# Mutating a minibinder against HypA

A tryptophan stands out in one loop of the binding site on HypA, a hydrogenase maturation factor from Pseudomonadota. The site also takes in an exposed strand edge and one face of a helix, and the binder is an 88-residue miniprotein. Every structure and outcome here is a computed prediction, and none comes from an experiment.

Target sequence: MHELSVCQSILSQVETIAQQHQATAVTLIQLKIGSLSGVETPLLINAWTIASADTIAAEARLEIEEMPITIYCPSCDRESSAKANRMVCSHCGEWRTQLVSGDEMLLQSIELDKPTERENV

Starting binder: GATEKERVFLDIRVRRPRESVYDEETGEAYYKPISPEETATVTVTTDDGKKAEATLTAPFADEDDEEEEEDFYEQITALILKLYALLQ

Predicted complex (target, then binder):
Amino acid sequence: MHELSVCQSILSQVETIAQQHQATAVTLIQLKIGSLSGVETPLLINAWTIASADTIAAEARLEIEEMPITIYCPSCDRESSAKANRMVCSHCGEWRTQLVSGDEMLLQSIELDKPTERENV
Amino acid sequence: GATEKERVFLDIRVRRPRESVYDEETGEAYYKPISPEETATVTVTTDDGKKAEATLTAPFADEDDEEEEEDFYEQITALILKLYALLQ
């Protein structure tokens, strides 16, 4: 399942960062997911529950921002919103456009719990 | 024991060159990839505001090719660590 592979990748990145920072827990994970990414948010959430179990991120809050499709029209020199199967400028109807946003699949940030004191190696 | 919270910011953008397509039969307009490669741009920002950025280009890994997809994400993870080392 594609969403499970995505979750395993995110978890690997999160665990690597947490280890680098000597964290005891991951408390928040923020993702940006574009509608053109091929990732379905409900499936991603279910896959995350499976992938994160018994890991440092098992109790982390998962926050997903769904990114809208934004395009640039060279004919109008403007940006506008678009739909997945209708990538046309809302101002002039031109279909020869450039994607600005909507294909994201990224880890935006994480929040870590770390020990606060006592220098030990 | 006592703990403290730390926030780490990442911006990982993966892009594949593409072109506009109009399908006269369906009336649909969409984008089609035109490159066998994809590029990840990774920006790491520490909580004190220091930034480092780098790019990584690799052959596109189809979602059905799990081994190649895993390799690409491992390269991104290694790049994240390298960027953090530069900011230390």

Each candidate is made from the best design so far, called the parent, and compared with it. Residues belong to the binder unless marked as HypA's or the target's.

## L10R/R15F/E28M

Loop residue L10 rests on HypA's I17 and L107, strand residue R15 forms a salt bridge with target D103, and E28 touches target N85. What happens when all three change?

Predicted binding stays about level, so the parent stands. The hydrophobic contacts and the salt bridge go, but R10 keeps a backbone hydrogen bond to HypA's Q108, which may explain some of the tolerance.

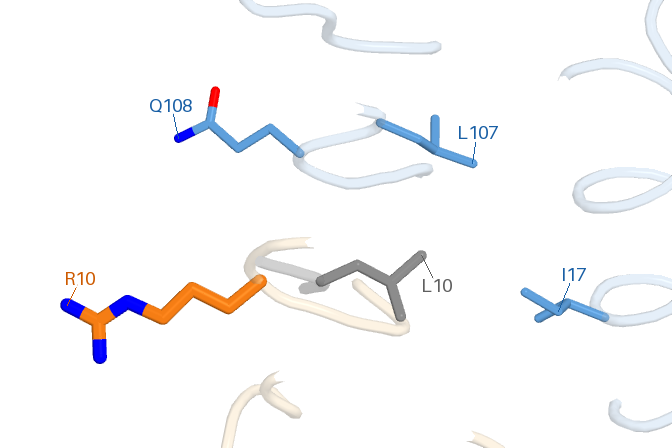
L10R beside target I17, L107 and Q108, with the old side chain gray, the new one orange and target residues blue. Here and below, any dashes link polar atoms that lie close in one sampled model; the description keeps to bonds found in a majority of the models.

## E4W/V8T

In the first strand, E4 bonds through its backbone to HypA's K114, while V8 lies against target I17 and H21 and pairs with target I110. How does the strand take these mutations?

The candidate is predicted to bind much like the parent and is set aside. T8 barely reaches the target, while W4 settles against HypA's H21, L112 and K114, perhaps compensating.

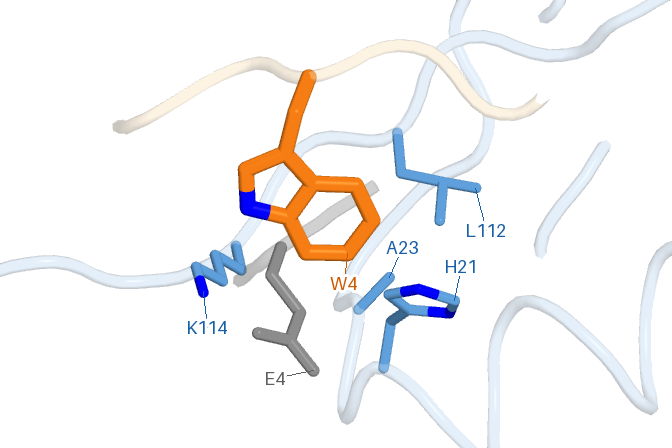
E4W near target H21, A23, L112 and K114, with the old binder overlaid on the new pose.

## E6D/R18K/Y73E

Strand residues E6 and R18 form salt bridges with HypA's K114 and D103, and helical Y73 leans on target S9. What comes of shortening the charged pair and making the ring an acid?

There is no clear predicted change, and the parent remains. Both salt bridges survive, probably because the charges are conserved, and E73 hydrogen-bonds to HypA's S9.

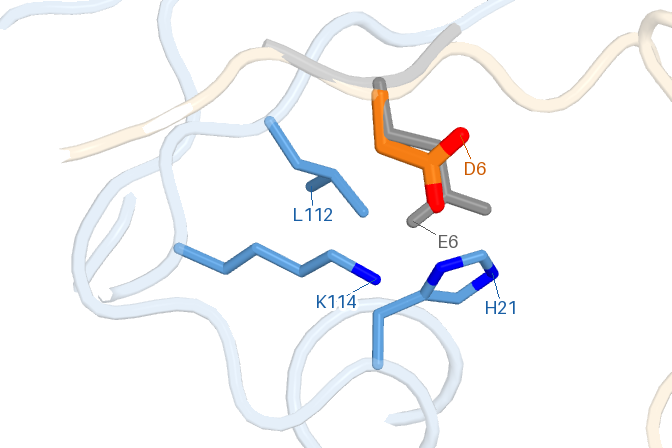
E6D with target H21, L112 and K114.

## L10Q/E63Q/E69G

L10 covers HypA's I17 and L107, loop residue E63 touches target H2, and helical E69 grazes target H2 and S5. Do these side chains matter?

Predicted binding hardly moves, leaving the parent in place. Q10 retains only its backbone bond, and Q63 and G69 make no lasting contact. Y73 now reaches HypA's H2, possibly filling in.

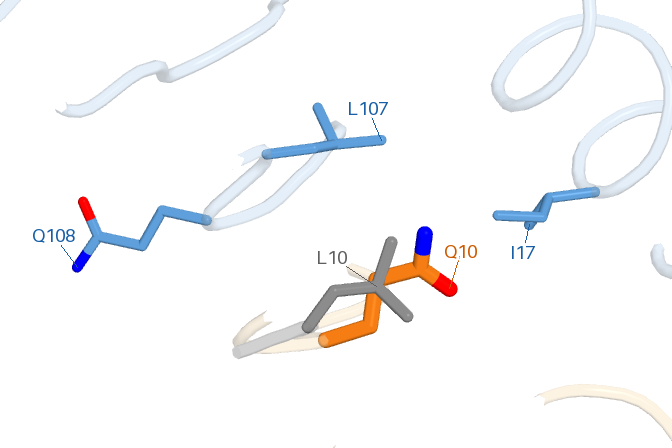
L10Q with target I17, L107 and Q108.

## A2D/R15Y

A2, near the chain's start, bonds through its backbone to HypA's T116, and R15 pairs with target D103. What do an acid and an aromatic ring do here?

They bring neither a predicted gain nor a loss, and are dropped. D2 keeps the backbone bonds, while Y15 loses the salt bridge, which again seems dispensable in this parent.

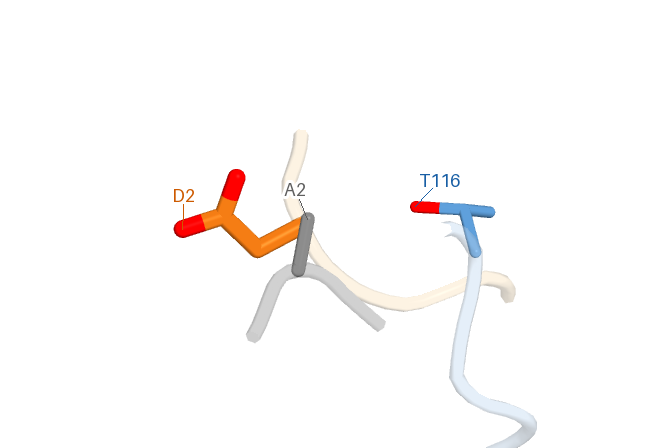
A2D with target T116.

## L10M/E63D

L10 sits on HypA's I17 and L107, and E63 meets target H2. Do chemically similar replacements make a difference?

The prediction is essentially unchanged, as is the parent. Methionine, also hydrophobic, reproduces the leucine's contacts, and the shorter D63 only brushes HypA's H2.

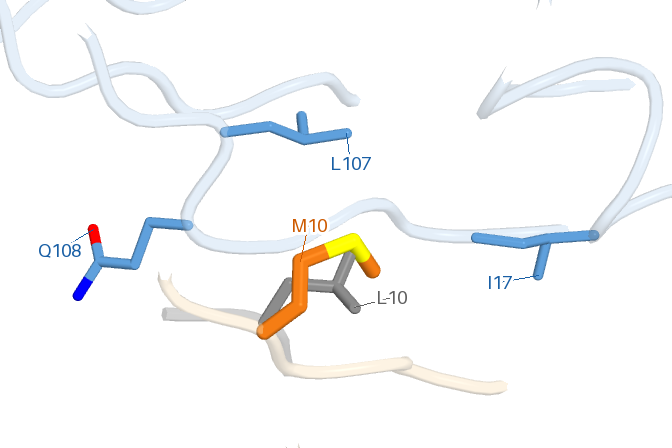
L10M with target I17, L107 and Q108.

## R7Q/I12L/R18M

These are all strand positions: R7 lies against HypA's E111, I12 skims the area around target L106, and R18 pairs with target D103. What follows from removing two positive charges and reshaping the isoleucine?

Binding is predicted to be comparable, so nothing carries forward. Q7 and L12 touch the target only lightly and M18 finds no stable partner, suggesting that neither arginine is essential.

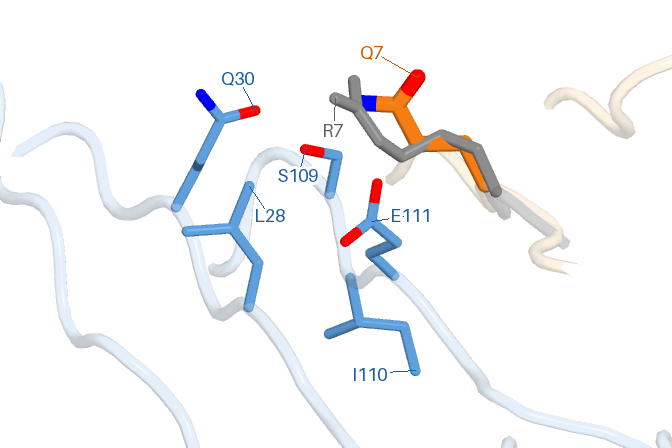
R7Q with target L28, Q30, S109, I110 and E111.

## E4R/R18L

E4 makes a backbone bond to HypA's K114, and R18 a salt bridge to target D103. How does a charge reversal fare alongside a leucine?

The pair is predicted to strengthen binding and becomes the parent. L18 nestles against HypA's L36 and L99, and V14 gains a backbone bond to target M105. R4 keeps its backbone bond but brings a like charge near target K114.

The leucine is the likelier contributor, since it finds hydrophobic partners that methionine did not, but neither mutation is tested alone.

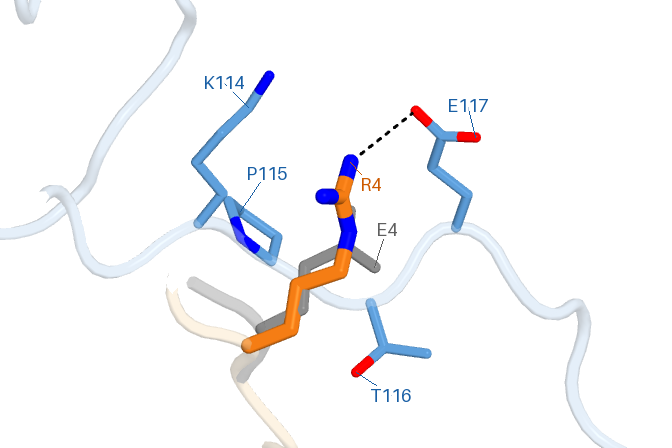
E4R with target K114, P115, T116 and E117.

## V8I/V21A/Y22F

V8 now touches HypA's H21 and L112. In the third strand, V21 grazes the target's loop tryptophan, W95, and Y22 rests on it. What do these small changes in bulk and polarity do?

The result is a predicted gain, and all three carry forward. The mutated residues keep the same partners, so their contacts do not explain it. A snugger fit of I8, or of the less polar F22, is possible.

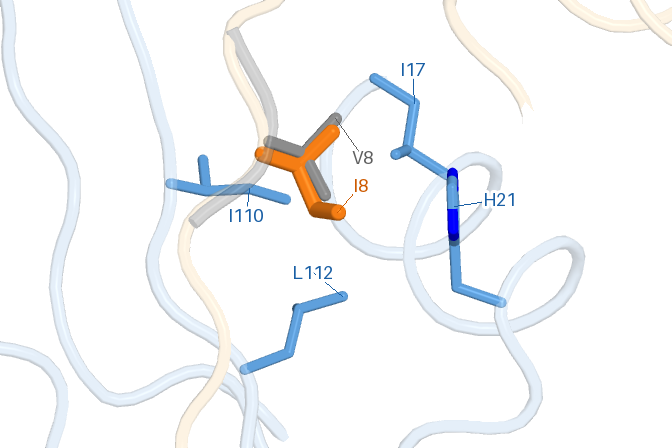
V8I with target I17, H21, I110 and L112.

## F9S/Y31Q/D47W

F9 lies on HypA's S109. Y31, in the fourth strand, fits among target I71, M87, Q98 and L99 and hydrogen-bonds to the target's T97–L99 stretch. Loop residue D47 engages target H21 and K114. How does this set compare?

It is predicted to bind worse and is discarded. Q31 touches only HypA's M87, S9 makes little contact, and W47 has no steady partner. Losing the tyrosine's packing and hydrogen bonds is a plausible cause, though all three positions give something up.

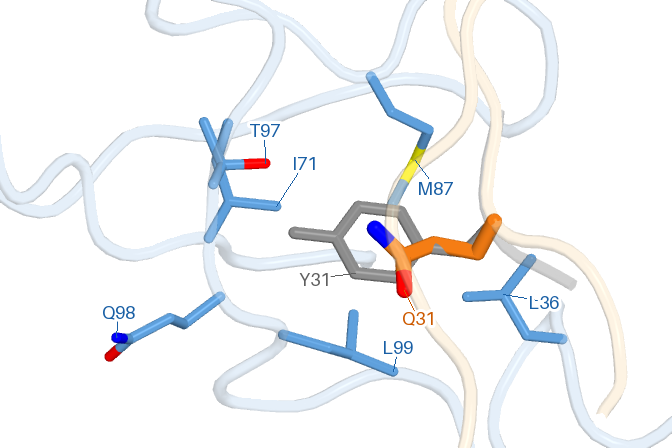
Y31Q with target L36, I71, M87, T97, Q98 and L99.

## Y30M/E69N/Y73L

Strand residue Y30 barely meets HypA's A84 and M87. On the binder's helix, E69 hydrogen-bonds to target H2, and Y73 spreads over target S5, V6 and S9. What is the effect of replacing them?

A large predicted loss rules this candidate out. N69 loses contact, L73 shifts toward HypA's S9 and Q13, and M30 remains peripheral. Releasing the start of the target's helix may be responsible, although the starting design tolerated other mutations at 69 and 73.

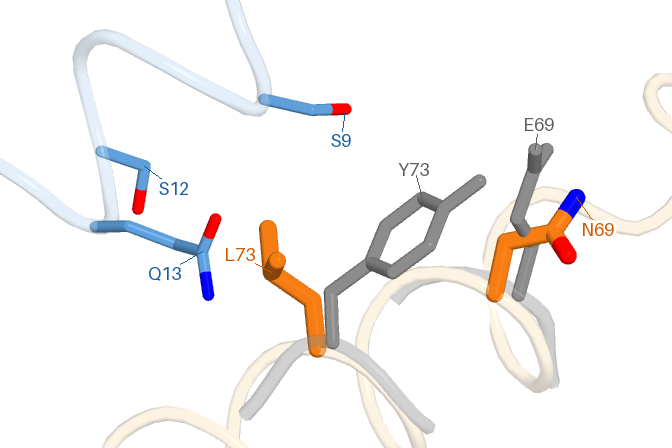
Y73L and E69N near target S9, S12 and Q13, with the old binder overlaid on the new pose.

## I8L/R13K/F22Y

I8 contacts HypA's H21 and L112, and F22 contacts target W95. R13, in the second strand, lies on target L106 and forms a salt bridge with target E104. How do three conservative swaps fare?

Binding is predicted to weaken sharply, so the parent is kept. L8 and Y22 hold their partners, but K13 loses HypA's E104, and L18 comes away from target L36. Lysine may be unable to reproduce arginine's broad contact, though the other mutations could share the blame.

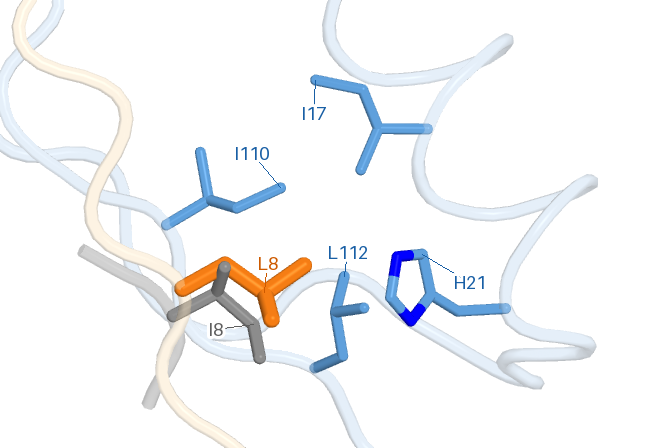
I8L with target I17, H21, I110 and L112.

## R7H/V14I/I80V

R7 hydrogen-bonds to HypA's Q30 and lies on target S109, V14 pairs by its backbone with target M105, and helical I80 touches target Q13 and I17. What does resizing these side chains do?

This candidate is predicted to bind better and takes over as parent. H7 hydrogen-bonds to HypA's S109, I14 keeps the backbone pairing, and V80 retains only target Q13. Nearby, I8 gains contact with target I110 and K5 regains a salt bridge to target D113. The strand may sit better, but no single mutation can be credited.

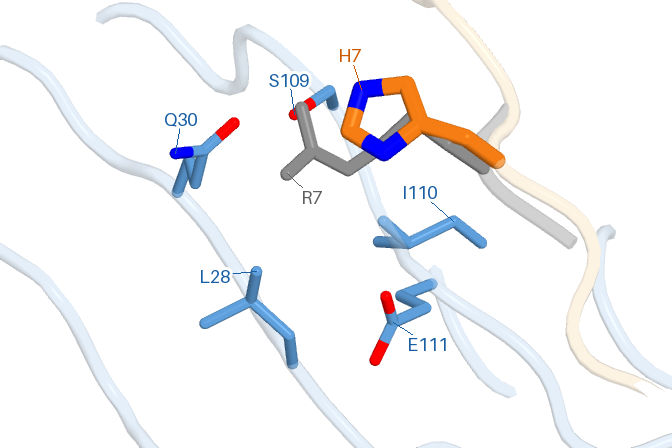
R7H with target L28, Q30, S109, I110 and E111.

## K5R/D11Q

K5, in the first strand, touches HypA's E111 and pairs with target D113. Loop residue D11 rests on target L106. What do arginine and glutamine bring?

They give a predicted loss and are not kept. R5 forms salt bridges with both target acids, and Q11 makes backbone bonds to HypA's L107 and Q108, while R13 slips off target L106. The contacts offer no clear explanation, and added bonds need not mean better predicted binding.

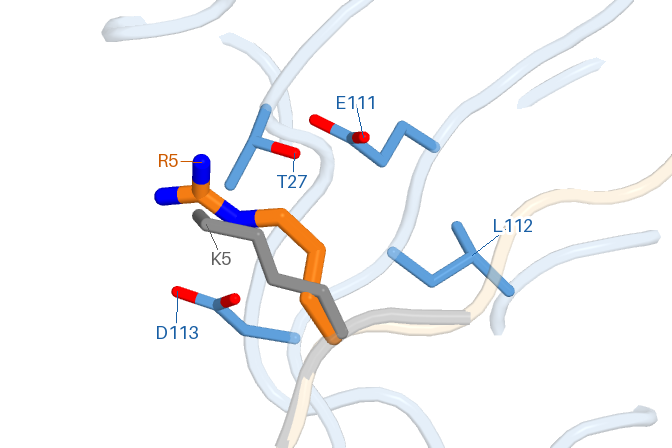
K5R with target T27, E111, L112 and D113.

## T3S/H7R/Y73F

T3, in the first strand, lies against HypA's D113 and K114, H7 bonds to target S109, and Y73 covers target H2, S5, V6 and S9. What happens on removing a methyl and a hydroxyl and restoring the arginine?

The combination is predicted to weaken binding, and the parent stays. S3 makes only faint contact, and R7 lacks the hydrogen bond. F73 keeps the tyrosine's partners and adds HypA's M105. Small losses along the strand may add up.

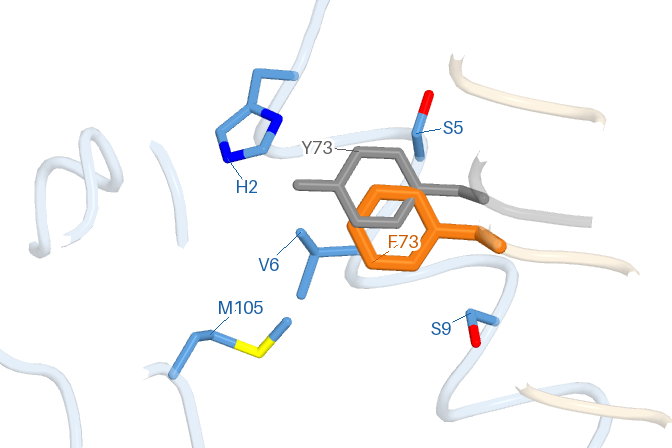
Y73F with target H2, S5, V6, S9 and M105.

## T3S/H7R

T3 again starts against HypA's D113 and K114, and H7 against target S109. How do these mutations behave with Y73 left alone?

Predicted binding matches the parent's, which is retained. R7 now hydrogen-bonds to HypA's Q30 and S109, perhaps offsetting the lighter contact of S3. The comparison suggests that Y73F contributes to the previous loss, at least in that combination.

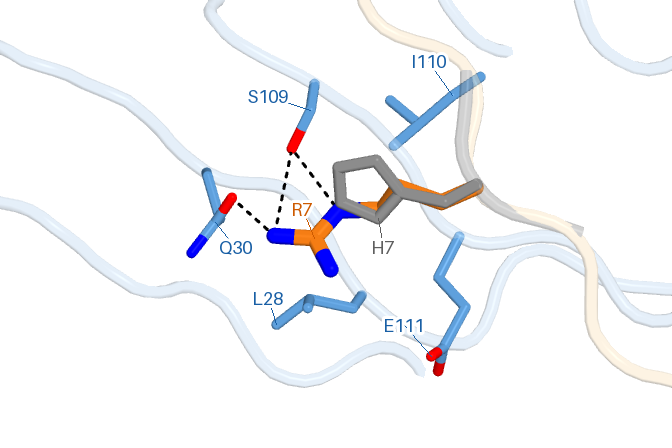
H7R with target L28, Q30, S109, I110 and E111.

## H7R/F9L/Y73F

H7 bonds to HypA's S109, F9 now only skims target Q108 and S109, and Y73 lies along the target's helix. What if F9L replaces T3S as the third mutation?

No appreciable change is predicted, and the parent holds. R7 bonds to HypA's Q30, L9 stays marginal, and F73 preserves the ring's contacts. The cost of removing the hydroxyl therefore seems to depend on the accompanying mutations.

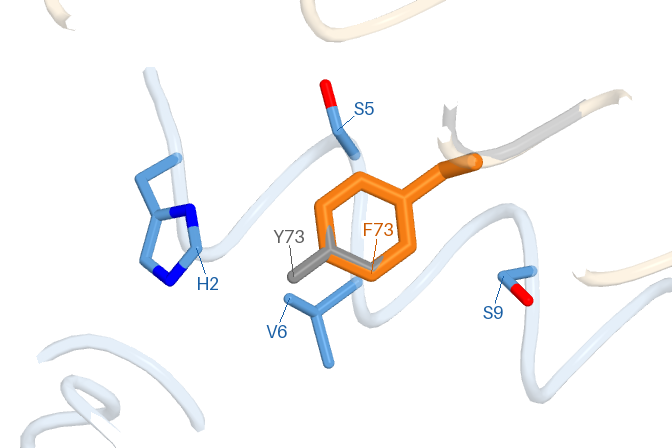
Y73F with target H2, S5, V6 and S9.

## R15K/A21K

In this parent, R15 pairs with HypA's D103, touches target E104 and hydrogen-bonds to the backbone of target V100. A21 grazes target W95. Can lysine serve at both positions?

The candidate is predicted to bind far worse and is rejected. K15 barely reaches HypA's D103, and K21 makes no new contact. Arginine's guanidinium can bond in several directions, so R15 may matter more now than in the starting design, where it was replaceable. Harm from A21K cannot be excluded.

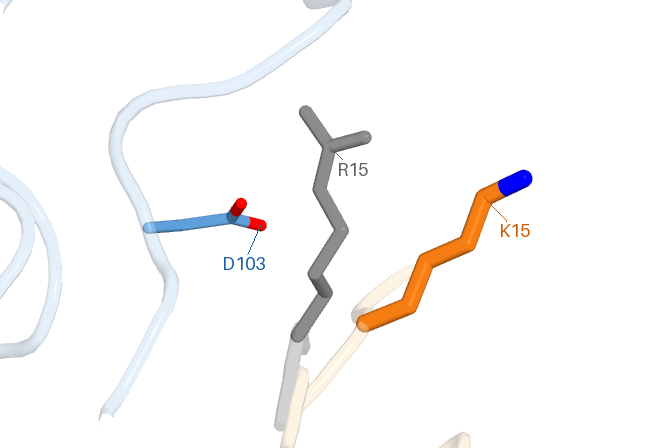
R15K near target D103, with the old binder overlaid on the new pose.

## T3K/Y31L/E66Q

T3 touches HypA's D113 and K114, Y31 packs and hydrogen-bonds around target M87 and T97–L99, and helical E66 brushes target M1. How do these replacements fare?

A predicted loss leaves the parent unchanged. L31 still meets HypA's M87 and L99 but loses target I71 and the hydrogen bonds, while K3 and Q66 barely make contact. Together with Y31Q, this suggests that the site favors both a ring and a hydroxyl, though neither substitution is isolated.

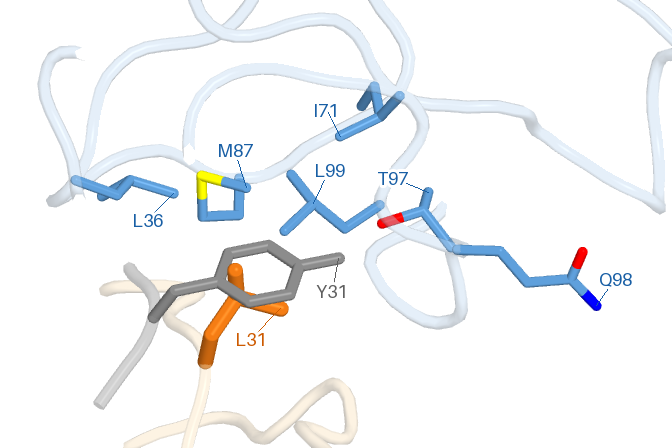
Y31L with target L36, I71, M87, T97, Q98 and L99.

## The final design

The best design carries E4R/R7H/V8I/V14I/R18L/V21A/Y22F/I80V. It is predicted to bind far better than the starting binder, with a confidently modelled interface.

Final binder: GATRKEHIFLDIRIRRPLESAFDEETGEAYYKPISPEETATVTVTTDDGKKAEATLTAPFADEDDEEEEEDFYEQITALVLKLYALLQ

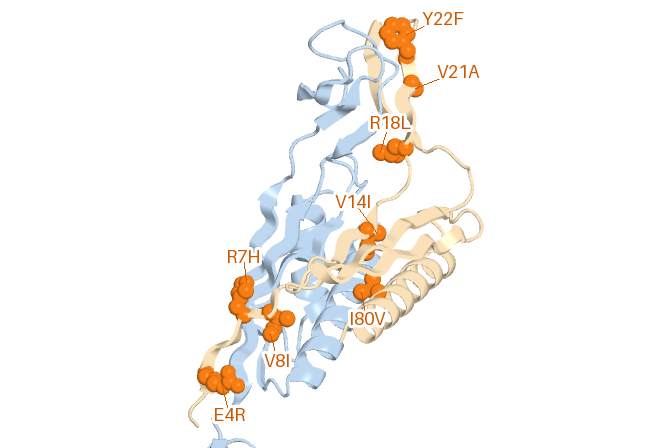
The final complex, with the target pale blue, the binder pale orange and side chains that differ from the start as orange spheres.

## What HypA wants from a binder

The predictions favor backbone pairing along HypA's M105–T116 stretch, supplied by the binder's even-numbered residues from 2 to 14. On this framework, I8 packs against target H21, I110 and L112, and L10 against target I17 and L107, although the starting design tolerates polar residues at both. Position 7 accepts histidine or arginine.

Around the target's loops, the favored side chains are leucine at 18 for HypA's L99, phenylalanine at 22 for its W95, and tyrosine at 31 to pack by its M87 and bond to its T97–L99 backbone. Arginines at 13 and 15 suit the target's acidic D103 and E104. Along HypA's helix, the predictions favor keeping E69 and an aromatic ring at 73, preferably tyrosine.

Changes to avoid in the later designs are lysine at 13 or 15, a non-aromatic residue at 31, replacing E69 and Y73 together, and K5R/D11Q. Each comes with a predicted loss, though always among several mutations, so these cautions apply most firmly to the combinations tried.